Target, multi-ubiquitin domain-containing protein from Bacteria: MNVEAKQSDHGAAVAELAGQKFFINIEGQEYLWNKPTITVQEIRQLGNLPTDMPVVCEDVEGRERTLAEDEIVTIKPGHRHGRAPKYKRG

Starting antibody Fv, with heavy (HC) and light (LC) chains each numbered sequentially: VH: QVQLVQSGAEVKKPGSSVKVSCKASGGSFSDFAIGWVRQAPGQGLEWMGVILPLDGETDYPQRFQGRVTITADESTATAYMELRSLRSDDTAVYYCARGNNPDVESVIYLYWGQGTLVTVSS VL: DIQMTQSPSSLSASVGDRVTITCRASDMIGMYLNWYQHKPGEAPKLLIYSADNLFTGVPSRFSGSGSGTDFTLTINNLQPEDFATYYCQQYYSSPTSFGGGTKVEIK

A model of the two together, with the target as the first chain:
């Protein structure tokens, strides 16, 4: 039961194929993607995320940040994406 | 709009150092890598290194390791590139560029500064 | 380190022409390849990222293709503002590297 989440920093398995396959995690689900980059709008479309909520990314160290709306994301193994809460905590 | 504005042209003597600044505006500064690329007269583009301002992580090509230092000041949204022990073949236009990436690896350079001419002559 | 070889090093073309520039990597880089335009006295500009994605604001007469080791930048219906030097860049592995450039000159 080994998960295919482990990759080198440079995605060596990705470079082996012409139509390279990438996996992007959106709200706990793994989605197939065919390019090394993805835009925020594409993340919303792929994960069926609301257009009125920011998209956040969590890296392998657990650091979170809100993606800029015009951001071009290089897909990294172990990074997770999802909608930000509509309301602030507090 | 993301903008990168560099410091002005410099004339330097061999053996000295130069420090070029790159002030960013129009977006998050800390979350995106800032790289440095130069072009000597009649030559192509040459990568000199990169920094992620958020944590100060850097990466340099071997040929510049030990001679170049790239730093960032989050409070002024400014990155710096210092090149030491200047030689005449360091005469070039030096560009800063902001990446798409929240780390120093696999960076696409989206926005570029206007360039800074550094002339090294005796 | 991965070396990028561009060809041709220069070419002459007329307004309206279709121009093709190639770039070859010394090792497999997948689609981790960008194309930049550079004019004297100006900053470089990103045209194409990740082999075939058109950057925001870049005219649709520019297109990129390829994967693995062989890549192509195509300019259809060449315009006066397209006379420039074009560079490919691999960003698959550190150190990132640029091709030697292709100068597109007016015929």

All structures here are modeled, so every effect on binding is a prediction rather than a measurement.

## Step 1

LC p.Tyr32Phe, p.Phe55Tyr and p.Tyr92Phe go into the starting design, the first parent. Tyr32 in CDR-L1 rests against target Phe22 and Pro36, Phe55 in CDR-L2 meets target Ile72, and Tyr92 has no stable contact. The set is predicted to weaken binding and is dropped. Tyr55 still meets Ile72, but Phe32 retains only Pro36, suggesting that the lost hydroxyl helps seat this ring.

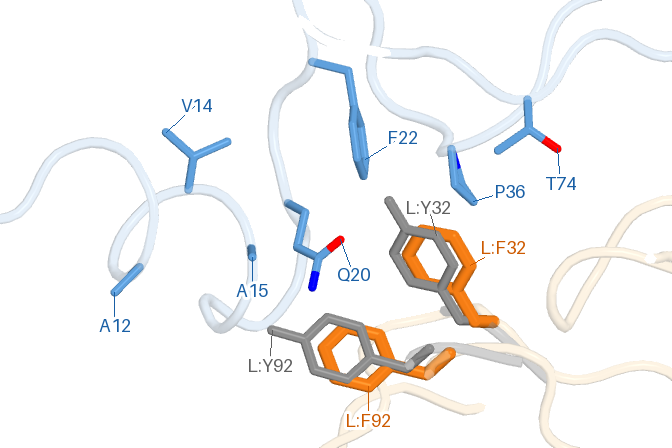
LC p.Tyr32Phe and p.Tyr92Phe near target Phe22 and Pro36, with old side chains gray, new ones orange and target residues blue. Only one of the repeated predictions is pictured each time, with dashes for its possible hydrogen bonds; the text counts only contacts that most of the models share.

## Step 2

LC p.Tyr32His, p.Ser50Ile and p.Asp52Tyr alter the ring beside target Phe22 and Pro36, a serine that touches Pro36 and hydrogen-bonds to target Thr37, and a salt bridge to target Lys35. Predicted affinity is far lower, so the parent stays. No reliable pose emerges. Removing a hydrogen-bonding group and a charge while adding bulk may be too much for this patch.

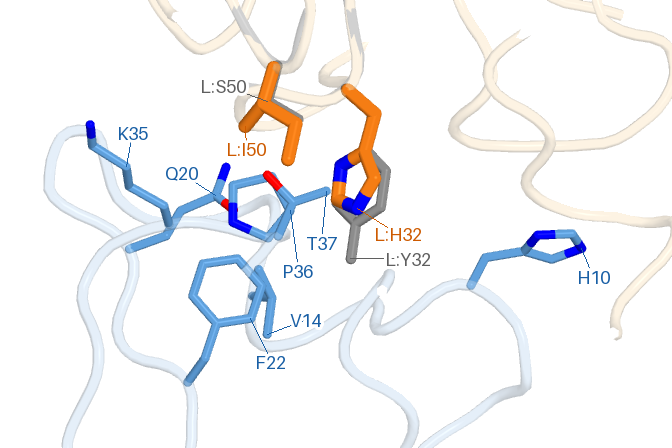
LC p.Tyr32His and p.Ser50Ile overlaid on the parent's pose, near target Phe22, Pro36 and Thr37.

## Step 3

LC p.Asn53Ser shortens a CDR-L2 residue that hydrogen-bonds to target Lys35. The mutation is predicted to boost binding, and the variant becomes the parent. Serine keeps the bond, while LC Met31 gains contact with Lys35 and HC Asn100 with target Ile72. The smaller side chain probably lets the surfaces settle closer.

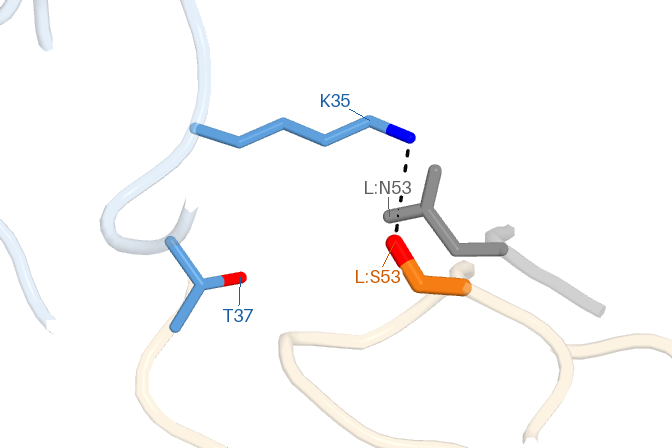
LC p.Asn53Ser with target Lys35 and Thr37.

## Step 4

HC p.Asp31Glu accompanies LC p.Tyr32Lys and p.Ser53Thr. In the parent, these positions meet target Arg65, the Phe22/Pro36 pair and Lys35, respectively. The variant scores far below the parent and is discarded. Its placement is uncertain, but lysine is the likeliest cause, since it brings a flexible, charged chain to a nonpolar patch.

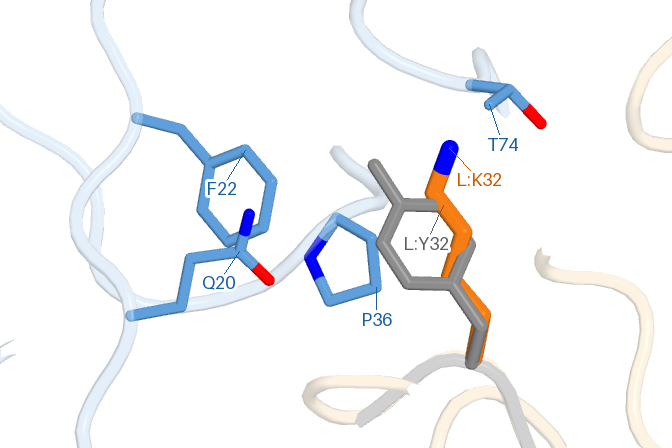
LC p.Tyr32Lys superimposed on the parent's pose, beside target Phe22 and Pro36.

## Step 5

HC p.Ile108Leu moves the branch point of a CDR-H3 side chain that grazes target Thr37 and Ile72. This is predicted to be harmful, and Ile108 stays. Leucine brushes only Ile72, and HC Asn100 no longer nestles against that residue. Isoleucine's shape may support the loop more than its light contacts suggest.

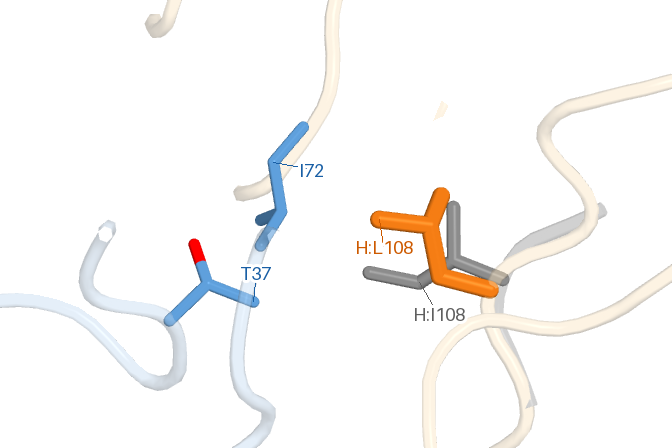
HC p.Ile108Leu with target Thr37 and Ile72.

## Step 6

HC p.Ile108Pro is combined with LC p.Gly30Leu and p.Tyr32Ile. Ile108 lightly meets target Thr37 and Ile72, Gly30 skims target Leu17 and Gln20, and Tyr32 covers target Phe22 and Pro36. The combination is predicted to diminish binding sharply and is not kept. Modeling yields no dependable pose. Proline could distort CDR-H3, and isoleucine lacks tyrosine's flat face.

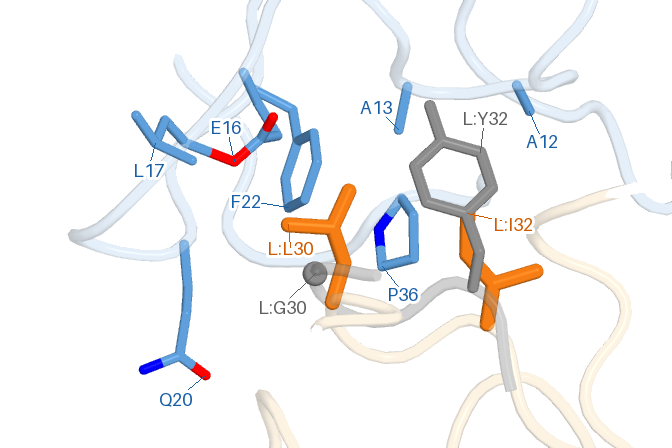
LC p.Tyr32Ile and p.Gly30Leu near target Leu17, Gln20, Phe22 and Pro36.

## Step 7

HC p.Asp103Leu and p.Tyr111Phe come with LC p.Asp52Gly. The aspartates form salt bridges to target Lys76 and Lys35, respectively, and Tyr111 just reaches target Asp70. Predicted affinity is much lower, leaving the parent in place. The binder shifts, Leu103 merely leans on Lys76, and Phe111 and Gly52 have no lasting contact. Losing both charge pairs is a plausible explanation.

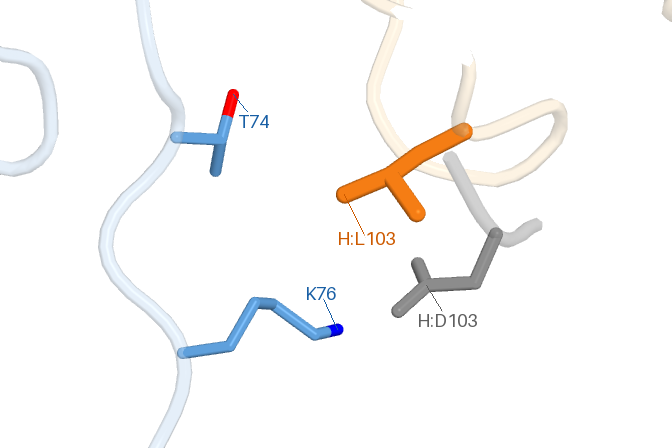
HC p.Asp103Leu with target Thr74 and Lys76.

## Step 8

HC p.Asp31Ala joins LC p.Tyr32Leu and p.Tyr92Phe. Asp31 lies against target Arg65, Tyr32 spans target Phe22 and Pro36, and Tyr92 has no regular partner. These mutations are predicted to weaken binding greatly and are dropped.

In a shifted pose, Ala31 loses Arg65, Leu32 holds only Pro36, and LC Met31 leaves target Lys35. New contacts, including a salt bridge from HC Arg98 to target Asp70, apparently cannot compensate.

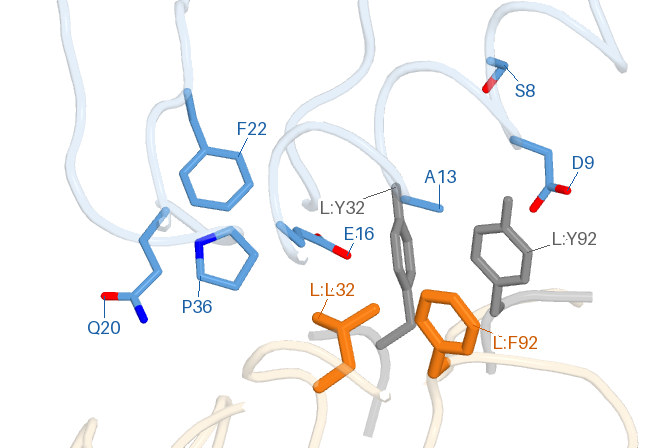
LC p.Tyr32Leu and p.Tyr92Phe near target Gln20, Phe22 and Pro36.

## Step 9

HC p.Asn101Gly removes a CDR-H3 side chain that hydrogen-bonds to target Thr74, and LC p.Phe55Tyr adds a hydroxyl to a ring touching target Ile72. The pair is predicted to be helpful and is carried forward. Gly101 only skims target Arg65 and Glu71, while Tyr55 stays on Ile72. The contacts do not explain the gain, though glycine may relax the loop. Tyr55 also appeared in step 1, so its own effect is unresolved.

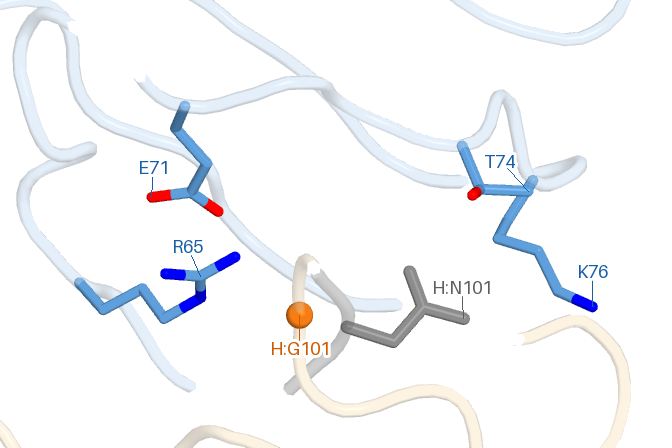
HC p.Asn101Gly with target Arg65, Glu71 and Thr74.

## Step 10

HC p.Ile108His puts a polar ring where isoleucine grazes target Thr37 and Ile72. The mutation is predicted to be very harmful, so the parent stands. No trustworthy pose is found. Together with step 5, this suggests a site sensitive to shape, and perhaps to polarity.

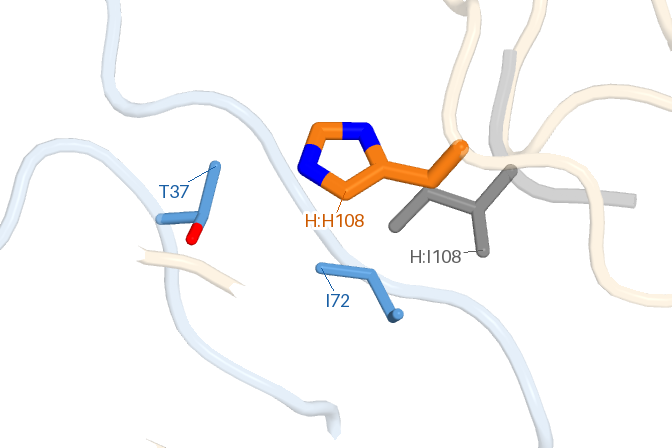
HC p.Ile108His near target Thr37 and Ile72.

## Step 11

HC p.Asn100Met and p.Ser106Ala are paired with LC p.Gly30Phe. Asn100 sits against target Ile72 and hydrogen-bonds to its backbone and to target Thr74. Ser106 brushes Thr74, and Gly30 now has no stable contact. This variant scores well below the parent and is set aside.

The binder docks differently, with Met100 at target Ala13 and Leu17, Ala106 at target Pro77, and Phe30 at target Glu30. Methionine cannot reproduce the amide's hydrogen bonds, which probably help fix the original pose.

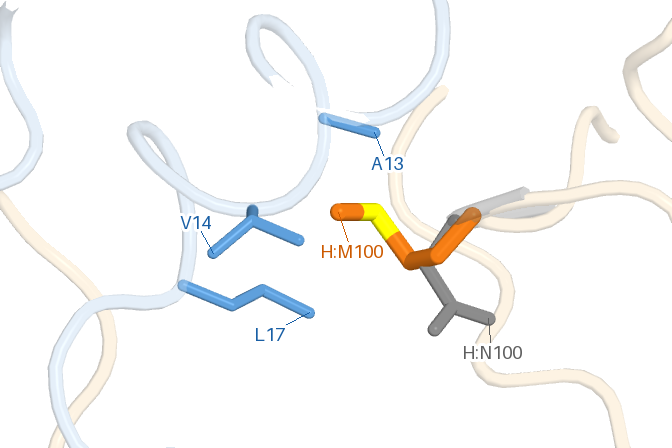
HC p.Asn100Met near target Ala13, Val14 and Leu17, with the parent laid onto the variant's pose.

## Step 12

HC p.Phe32Asn and p.Pro102Trp replace residues resting on target Glu71 and Arg65, respectively. Predicted affinity is lower, and neither is retained. Trp102 spreads across target Glu58, Asp59, Arg63, Arg65 and His79, and HC Leu54 gains Arg63, but Asn32 only grazes Arg65 and Glu71. Broader contact on this charged surface may not repay the loss of phenylalanine's ring or proline's rigidity.

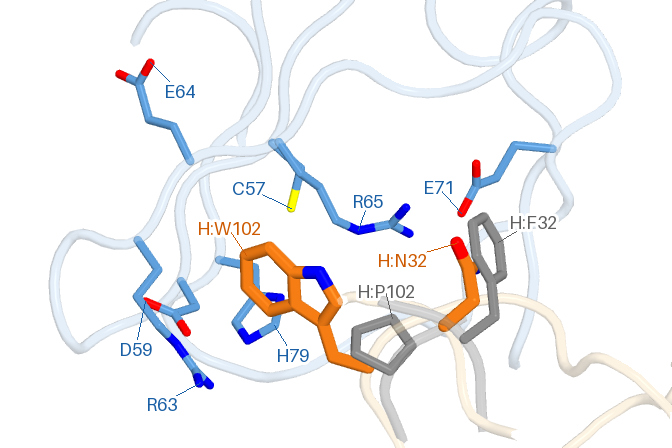
HC p.Pro102Trp and p.Phe32Asn with target Asp59, Arg63, Arg65, Glu71 and His79.

## Step 13

HC p.Asp31Glu, this time alone, lengthens the CDR-H1 acid beside target Arg65. It is predicted to be harmless but brings no clear gain, so Asp31 remains. Glutamate keeps both the contact and the charge, making it an unlikely cause of the drop in step 4.

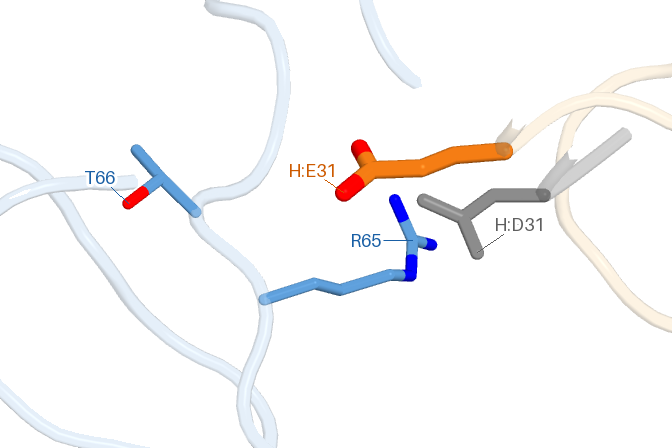
HC p.Asp31Glu with target Arg65 and Thr66.

## Step 14

HC p.Leu54Lys enters with LC p.Gly30Ile and p.Tyr91Asp. Leu54 is in marginal contact with target Arg63, Gly30 has no steady partner, and Tyr91 skims target Pro36 and Thr37. The set is predicted to strengthen binding and forms the new parent.

Ile30 now lies against target Gln20, while Lys54 and Asp91 make no persistent contact. HC Leu110 gains target Ile72, and HC Asp103 fits less closely against target Lys76 but keeps its salt bridge. The added nonpolar contacts may explain the result, though no mutation is isolated.

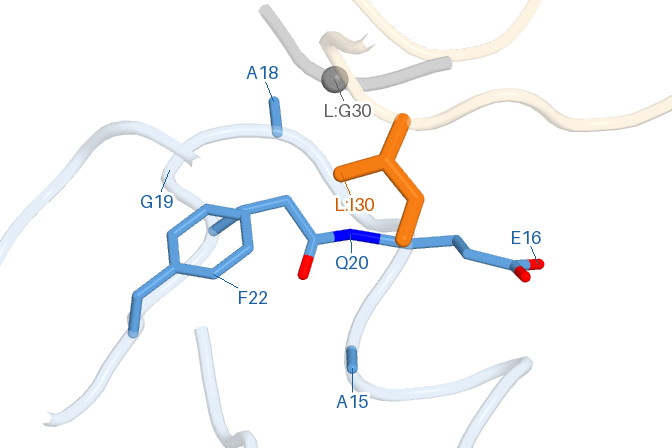
LC p.Gly30Ile near target Glu16, Gln20 and Phe22.

## Step 15

LC p.Tyr49Thr shrinks a framework residue that covers target Thr37 and Ile72. The change is predicted to diminish binding, so Tyr49 is kept. Threonine scarcely reaches either partner, and the pose shifts. LC Ser50 gains contact with target Lys35 and a hydrogen bond to the Thr37 backbone, and HC Asp103 closes on target Lys76, yet these seem not to replace the ring.

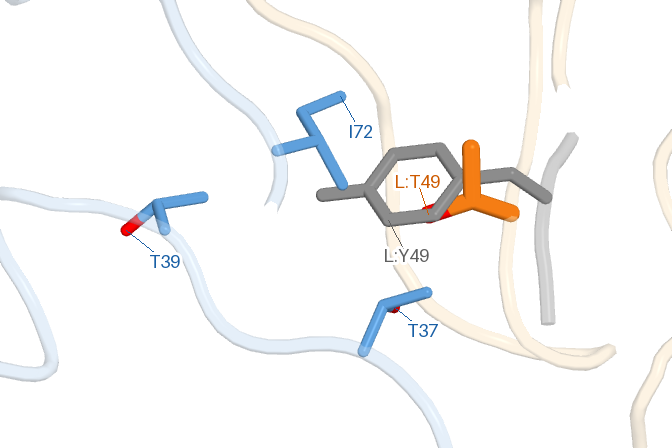
LC p.Tyr49Thr with target Thr37, Thr39 and Ile72.

## Step 16

LC p.Ser53Glu introduces a charge where serine hydrogen-bonds to target Lys35. Predicted affinity is essentially unchanged, and Ser53 stays. Glutamate forms a salt bridge with Lys35, and LC Met31 picks up contact with the same lysine. The cost of desolvating and ordering a longer, charged side chain may cancel the attraction.

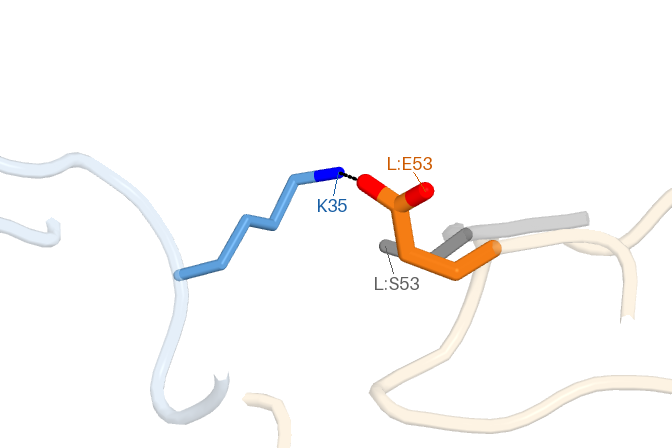
LC p.Ser53Glu with target Lys35.

## Final design

The best design is the parent from step 14: VH: QVQLVQSGAEVKKPGSSVKVSCKASGGSFSDFAIGWVRQAPGQGLEWMGVILPKDGETDYPQRFQGRVTITADESTATAYMELRSLRSDDTAVYYCARGNGPDVESVIYLYWGQGTLVTVSS VL: DIQMTQSPSSLSASVGDRVTITCRASDMIIMYLNWYQHKPGEAPKLLIYSADSLYTGVPSRFSGSGSGTDFTLTINNLQPEDFATYYCQQDYSSPTSFGGGTKVEIK

It carries HC p.Leu54Lys and p.Asn101Gly, with LC p.Gly30Ile, p.Asn53Ser, p.Phe55Tyr and p.Tyr91Asp. Its predicted affinity is far higher than that of the starting design, and its interface is modeled with confidence.

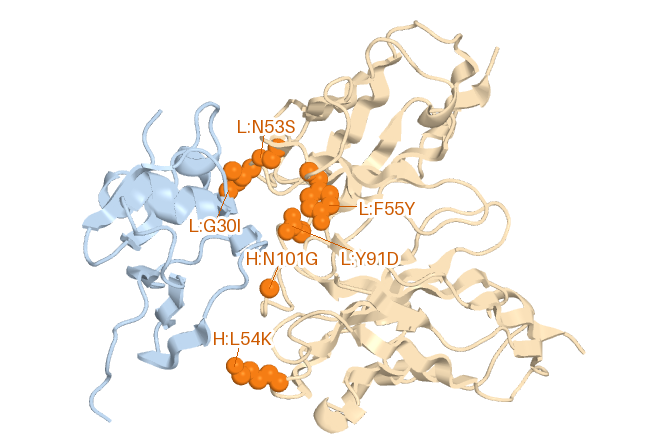
The final complex, with the target pale blue, the binder pale orange and side chains that differ from the start as orange spheres.

## What the predictions favor

Target Phe22 and Pro36 appear to want tyrosine at LC position 32. Every variant replacing it is predicted to bind more weakly, although each carries other mutations. Nearby, LC Ile30 adds contact with target Gln20.

The target strand holding Ile72 and Thr74 favors nonpolar cover from LC Tyr49, LC Tyr55 and HC Leu110, with hydrogen bonds from HC Asn100. Single mutations support keeping the ring at LC 49 and isoleucine at HC 108.

Polar partners suit the surrounding sites: LC Ser50 for target Thr37, serine or glutamate at LC 53 for target Lys35, HC Asp103 for target Lys76, and HC Tyr111 for target Asp70. HC Pro102 and Phe32 serve target Arg65 and Glu71.

The predictions argue against shrinking the interface aromatics, removing both lysine-facing aspartates, or replacing the HC Asn100 amide with a nonpolar chain. An extra salt bridge or a wider footprint does not by itself raise predicted affinity.